Shaping a minibinder against a cupin domain-containing protein from Zhongshania

The surface that the binder covered on its target, a cupin domain-containing protein from Zhongshania, ran from a loop and adjoining helix across several strands bearing aromatic, histidine and charged side chains. The binder was a largely helical chain of 78 residues. All structures and binding effects described here were computed rather than measured.

Target sequence: MMTKHQIATECLVLGPDQSATPVSVSPSLYQDLDLRFNDFKQHNLVALHHFDSDWQRWEIHPHGEEMVMLLEGEITVVLETPFGEQCQKLSSAGDYVVIPRNTWHTARTNTLAKVLFITPGEGTQHRAGE

Starting binder sequence: MSAFEKAKIALKDIKYAKALSQPKFLVEFAEEYLEEYGEEFTDDEKEKVEEFLDFLEEKNFNFDDEEFDKKFDEIFNR

At the outset, the binder's first helix lay against target P27 to Q31, the following loop reached the strands, and binder residues 61 to 65 met target Q56, R57 and the C-terminal stretch. A script chose the edits, and each variant was compared with the baseline, the best design up to that point.

The K12->R + F29->W variant made an interaction predicted to be weaker than that of the starting baseline. Binder K12 had rested against target Q31, which arginine only grazed, while tryptophan kept the packing on target P27. The poorer contact with Q31 may have been the cost, although neither edit was tested alone.

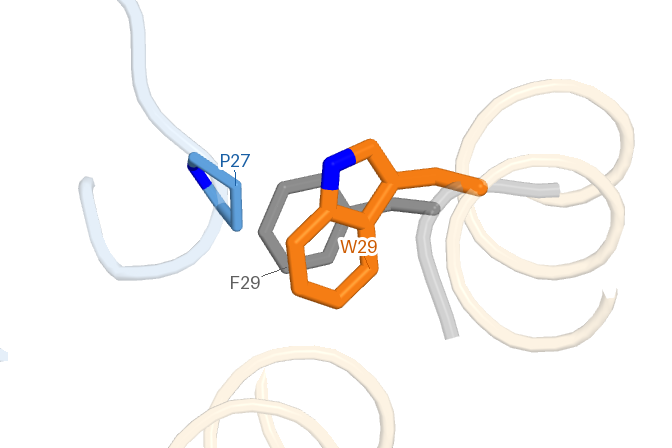
The F29->W edit beside target P27, with the old side chain in gray, the new one in orange and the target in blue. Only one of the repeated predictions is pictured each time, with dashes for its possible hydrogen bonds; the description keeps to bonds found in a majority of the models.

With D13->N + A19->T present, the binder's hold on the target was predicted to loosen. Binder D13 had hydrogen-bonded to the backbone of target L29, Y30 and Q31, at the start of a helix, where a negative charge is generally welcome. Neutral asparagine bonded to the backbone of target P27 and Y30 instead, and binder I9 and K12 lost contacts with Q31. In the binder's loop, threonine exchanged alanine's partners, target F51 and W55, for H49 and F117.

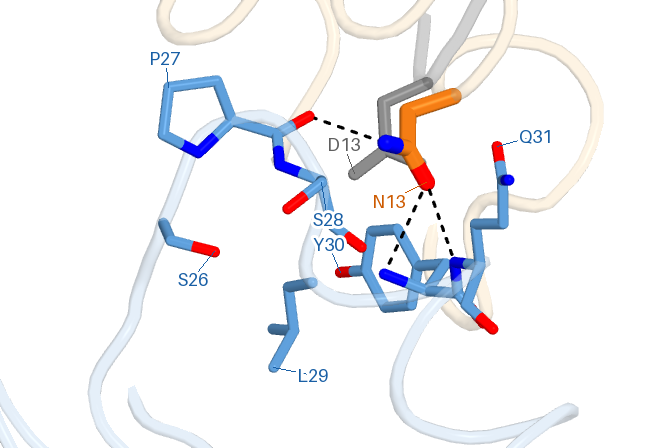
The D13->N edit with target residues S26 to Q31.

When L26->R + D65->P was introduced, predicted recognition of the target deteriorated sharply. No reliable bound arrangement emerged, so only the old contacts offered clues. Binder L26 had given target P27 a nonpolar partner, and binder D65 had hydrogen-bonded to the backbone and side chain of target H126. Proline, lacking a backbone NH and a carboxylate, probably could not have reproduced that pairing.

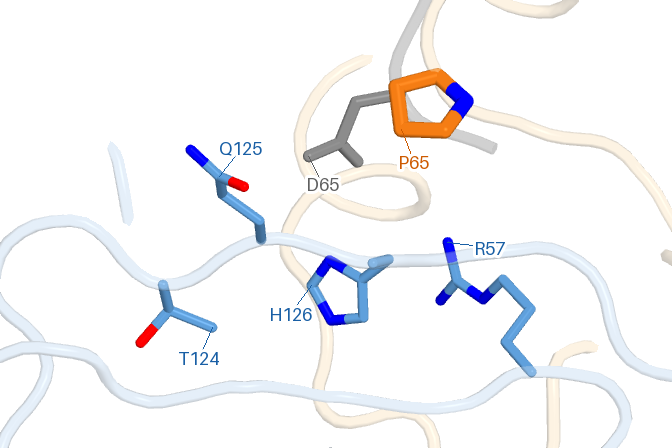
The site of D65->P among target R57, T124, Q125 and H126.

The modelled interaction of the I9->A + I14->H variant lost much of the baseline's strength. In the binder's first helix, I9 had packed against target S28 and made a backbone hydrogen bond to Q31, and I14 had made one to target R57. Their replacements only brushed these residues. New contacts from binder Q22 and K24 to target F51, D52 and S53 apparently did not compensate.

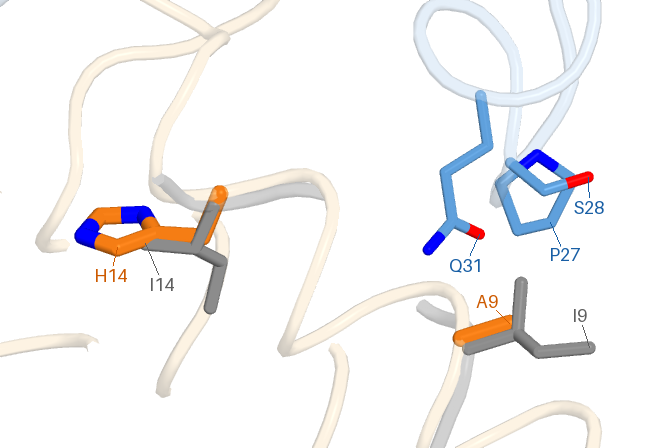
The I9->A + I14->H edits with target P27, S28 and Q31.

Given I9->V + F29->Y, the binder's grip was expected to stay about the same. Valine, branched and nonpolar like isoleucine, preserved the contacts with target S28 and Q31, and tyrosine kept a ring against target P27. Binder F61 came away from target Q56 at no evident net cost. The starting design remained the baseline.

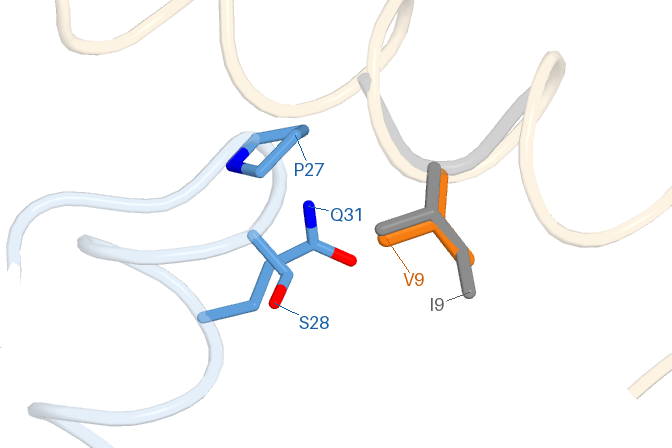
The I9->V edit near target P27, S28 and Q31.

Once F25->Y + N62->K was made, computed recognition improved. F25, in the binder's second helix, had no stable partner, whereas tyrosine lay against target S26 and P27. At binder position 62, lysine traded a hydrogen bond to the backbone of target G129 for packing on Q56. Either new contact could have supplied the gain, and both edits entered the baseline.

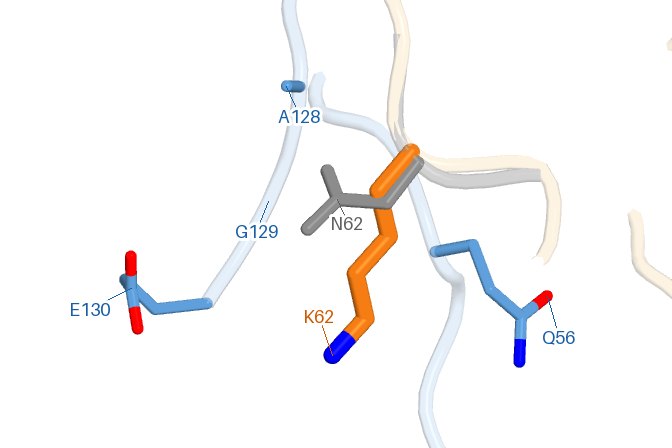
The N62->K edit with target Q56, A128, G129 and E130.

The I9->S + K15->G variant fell far below this baseline in predicted strength. Serine added a hydrogen bond to target Q31 but gave up the packing on S28. Glycine kept the backbone bond to target H126 and lost that to R57, while binder Y25 left target S26. Reduced nonpolar contact and a more flexible first helix were both plausible causes.

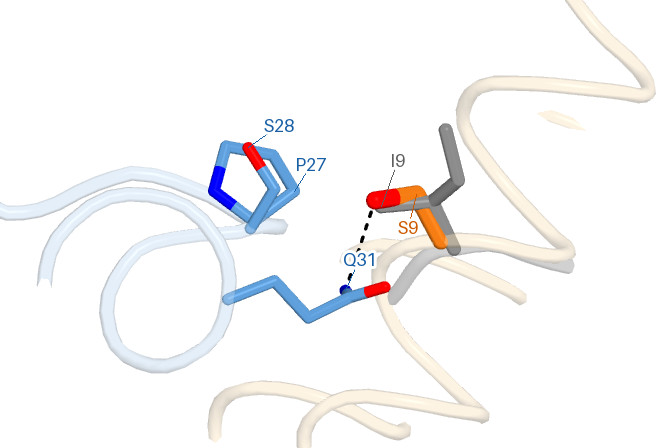
The I9->S edit beside target P27, S28 and Q31.

With N60->L + F61->Y in place, the modelled hold loosened greatly. Binder position 60 stayed marginal to target Q56, but tyrosine lost the packing that F61 had made there. The binder also shifted, and its I9, K12 and D13 each lost a contact with target Q31, suggesting that this loop influenced how the whole binder sat.

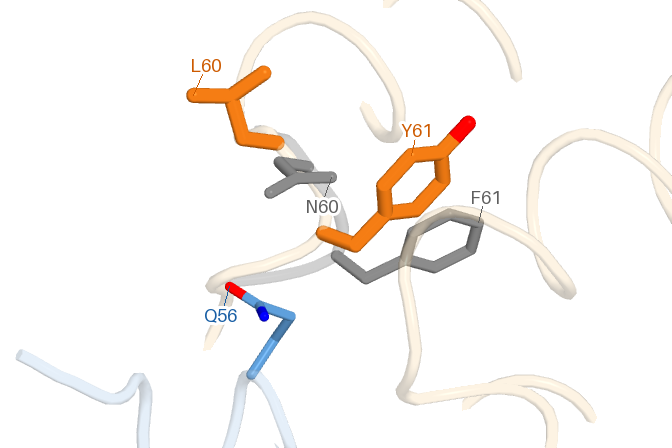
The N60->L + F61->Y edits with target Q56.

On making D13->N + K62->N, recognition was predicted to decline. Binder N13 bonded to the backbone of target L29 and Y30 but no longer to Q31, with which binder I9 and K12 also lost contacts. Binder N62 left target Q56 and returned to G129. The weakening around Q31 echoed the earlier variant carrying N13.

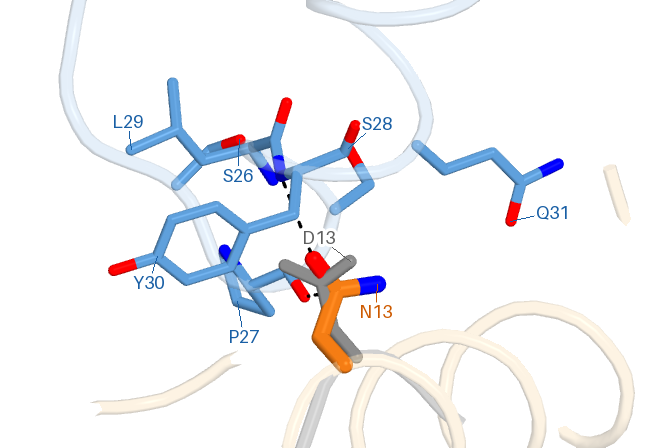
The D13->N edit against the target segment from S26 to Q31.

The interaction made by the A19->S + Q22->F variant gained predicted strength over the baseline. Serine sat against target F51 as alanine had. Binder Q22 had only skimmed target V25 and Y30, whereas phenylalanine packed against V25, L29 and Y30. Covering this hydrophobic patch was the likelier source of the gain, though the edits were not separated. Both were carried forward.

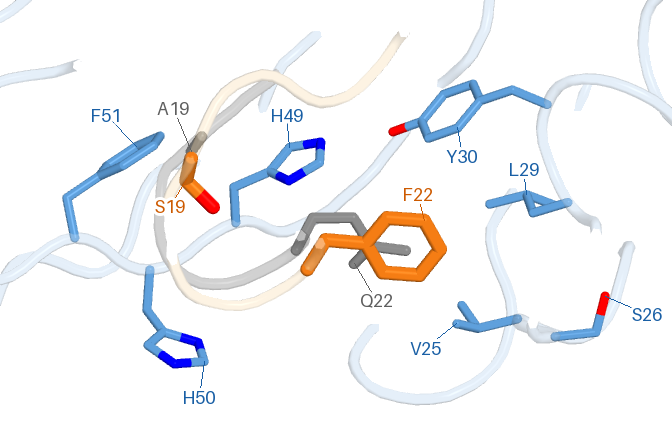
The A19->S + Q22->F edits with target residues including V25, L29, Y30 and F51.

With G38->P + N60->G present, the binder's hold was expected to slacken. Binder position 38 had no lasting target contact in either form, and position 60 stayed at the fringe of target Q56. Elsewhere, binder S21 parted from target H50, and binder F22 from target L29. Any effect was presumably indirect, since proline restricts a backbone and glycine frees it.

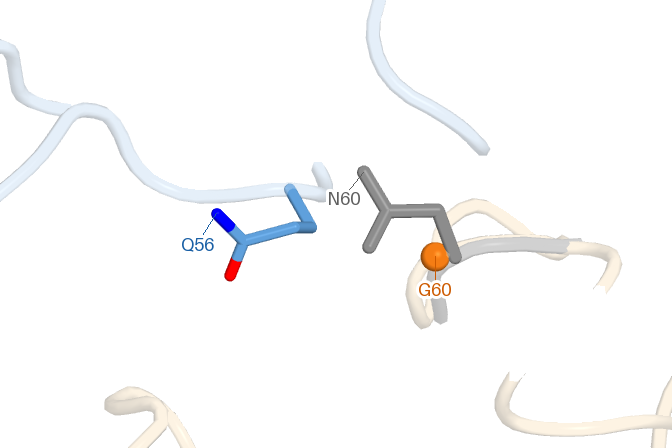
The N60->G edit near target Q56.

When D13->N + K62->N was repeated on the newer baseline, computed recognition again deteriorated. Binder N13 kept the backbone bonds to target L29, Y30 and Q31, but lost the packing on Y30 and the bond to the Q31 side chain. Binder K62 had by now also engaged target E130, a contact that asparagine exchanged for a bond to the G129 backbone.

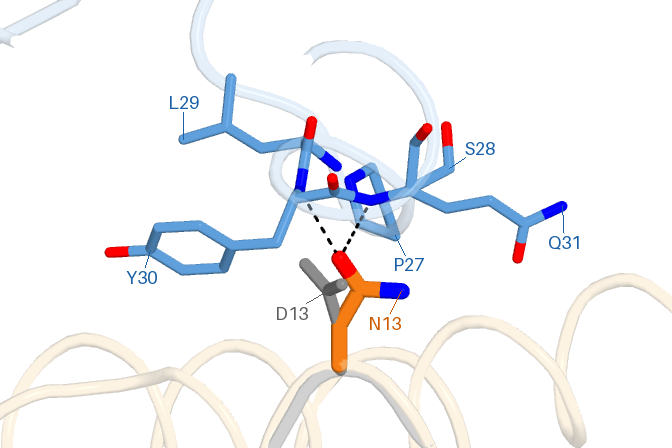
The D13->N edit with target residues P27 to Q31.

The G38->P + K62->N variant lost predicted strength against the baseline. Proline, like glycine, made no settled contact with the target. Binder N62 bonded to the backbone of target G129 in place of lysine's contacts with Q56 and E130. A long, positive side chain may have suited the neighbourhood of acidic E130 better, although proline could have contributed to the loss.

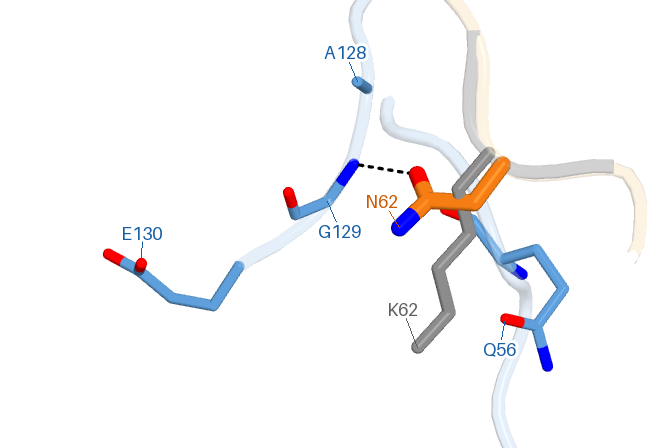
The K62->N edit among target Q56, A128, G129 and E130.

Given D13->N + S21->E, the computed grip weakened. Glutamate retained serine's contacts with target H50 and added a hydrogen bond to its side chain. Binder N13 kept the bonds to the target backbone but not that to the Q31 side chain, and binder I9 and K12 lost their Q31 contacts. Their loss had accompanied N13 every time, which cast more suspicion on the asparagine.

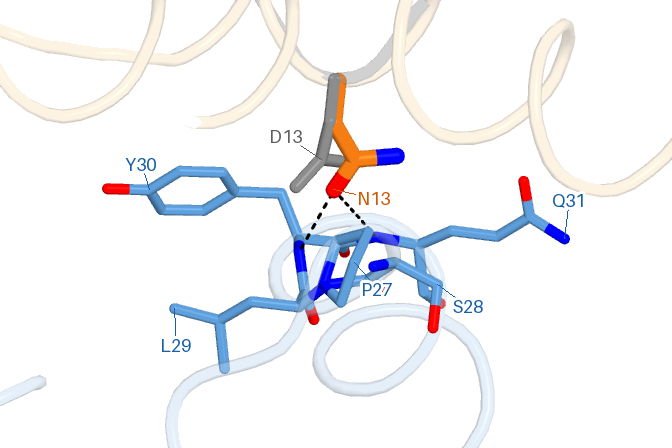
The D13->N edit beside target P27, S28, L29, Y30 and Q31.

After S19->D + N60->Y, predicted recognition deteriorated severely, and the binder could not be placed with confidence. Binder S19 had lain against target F51, where a carboxylate would probably be costly to bury. The bulky tyrosine, replacing a residue that hardly reached target Q56, might equally have disturbed its own loop.

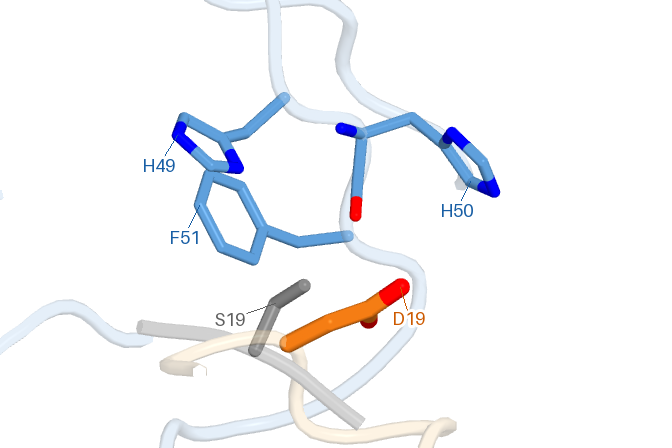
The S19->D edit, laid onto the earlier design's pose, with target H49, H50 and F51.

The S21->E + P23->M variant made a stronger modelled interaction than the baseline. Glutamate packed on target H50 without serine's bond to its backbone, and methionine just reached target R57. Binder I9 exchanged its bond to target Q31 for packing, while binder K12 and I14 lost contacts. These changes did not explain the gain, though replacing proline may have steadied the binder's second helix. Both edits were kept.

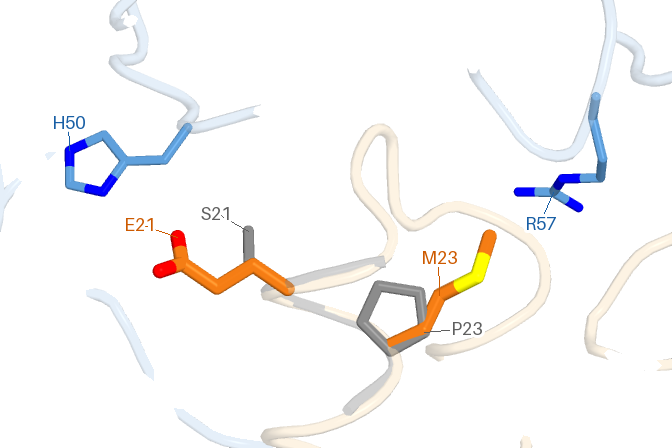
The S21->E + P23->M edits with target H50 and R57.

With E21->D + D65->E in place, the hold was predicted to loosen. Binder E65 reproduced aspartate's contacts with target Q125 and H126, whereas the shortened side chain at binder position 21 scarcely met target H50. Both charges were conserved, so the loss more probably reflected side-chain fit or aspartate's lower preference for helices.

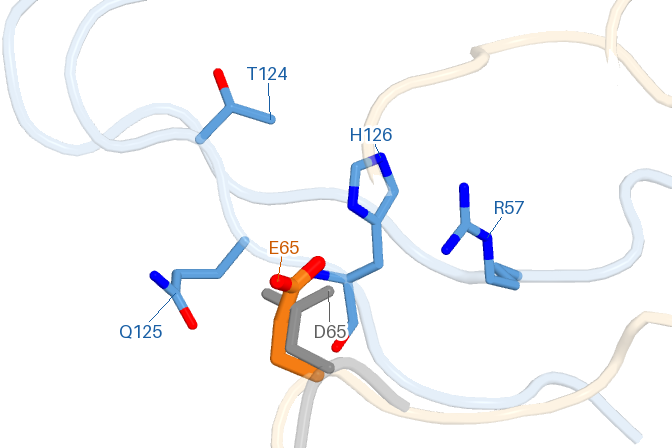
The D65->E edit with target R57, T124, Q125 and H126.

When K18->T + D64->H was made, computed recognition fell steeply. From the binder's loop, K18 had packed against target H49 and F117 and formed salt bridges with E59 and E66. Threonine found aromatic neighbours and a hydrogen bond to E59, but offered no countercharge. Histidine kept the contact with target R127 and added A128, while binder K62 lost its packing on target E130. The missing salt bridges seemed the most likely cause.

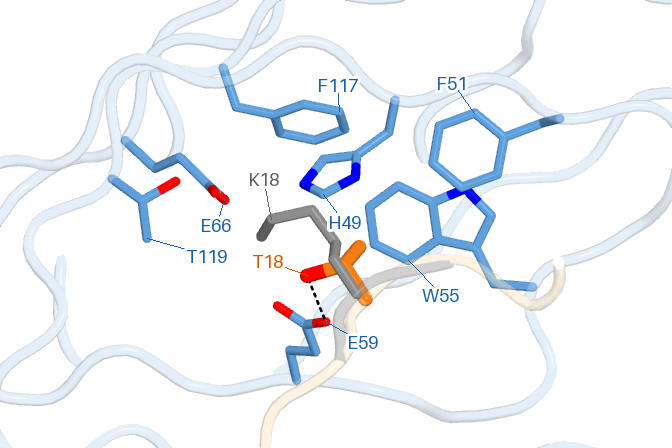
The K18->T edit among target residues including H49, E59, E66 and F117.

The interaction of the I14->L + L20->T variant was predicted to be weaker than the baseline's. Binder L14 restored a backbone bond to target R57, and T20 replaced leucine's packing on target Q56 with a hydrogen bond. Binder K18 and E21 also gained contacts, so the result had no obvious explanation, unless the nonpolar packing had been worth more than these additions.

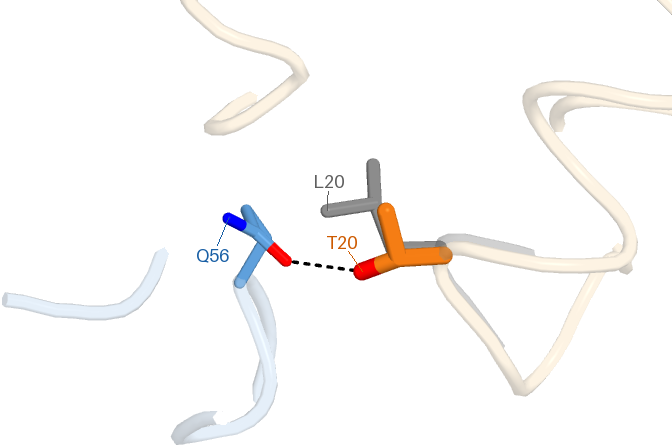
The L20->T edit beside target Q56.

The best design overall combined A19->S + S21->E + Q22->F + P23->M + F25->Y + N62->K. It was predicted to bind far better than the starting design, and its interface was modelled with confidence.

Final binder sequence: MSAFEKAKIALKDIKYAKSLEFMKYLVEFAEEYLEEYGEEFTDDEKEKVEEFLDFLEEKNFKFDDEEFDKKFDEIFNR

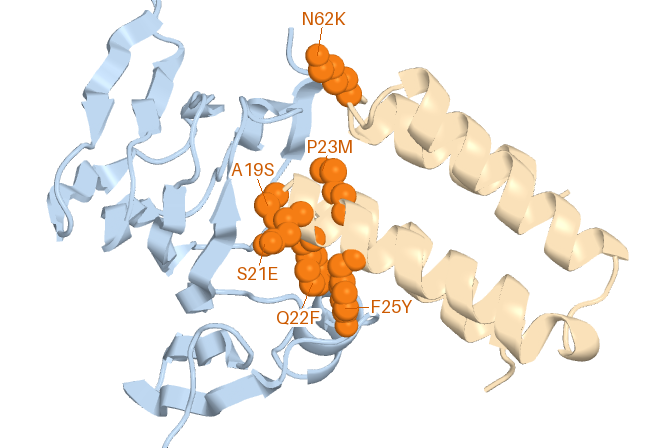
The whole final complex, with the target in pale blue, the binder in pale orange and the side chains that differ from the start as orange spheres.

Because edits always came in pairs, the preferences of single positions remained inferences. The predictions favored a binder with aspartate at 13 to cap the target helix at L29 to Q31, lysine at 18 to meet target E59 and E66, and aspartate at 65 to pair with target H126. Around these, they favored a branched nonpolar residue at 9 against target S28, phenylalanine at 22 over target V25, L29 and Y30, and tyrosine at 25 with phenylalanine or tyrosine at 29 beside target P27. Target Q56 appeared best served by binder L20, F61 and K62, and target F51 by a small, neutral residue at 19. Binder E21 and M23 were favored as a pair.

The predictions argued against removing the charge at binder positions 13, 18 or 62, adding one at 19 or 26, or shrinking 9 to alanine or serine. They also disfavored every variant that introduced glycine or proline, and showed that extra hydrogen bonds did not reliably make up for lost packing or salt bridges.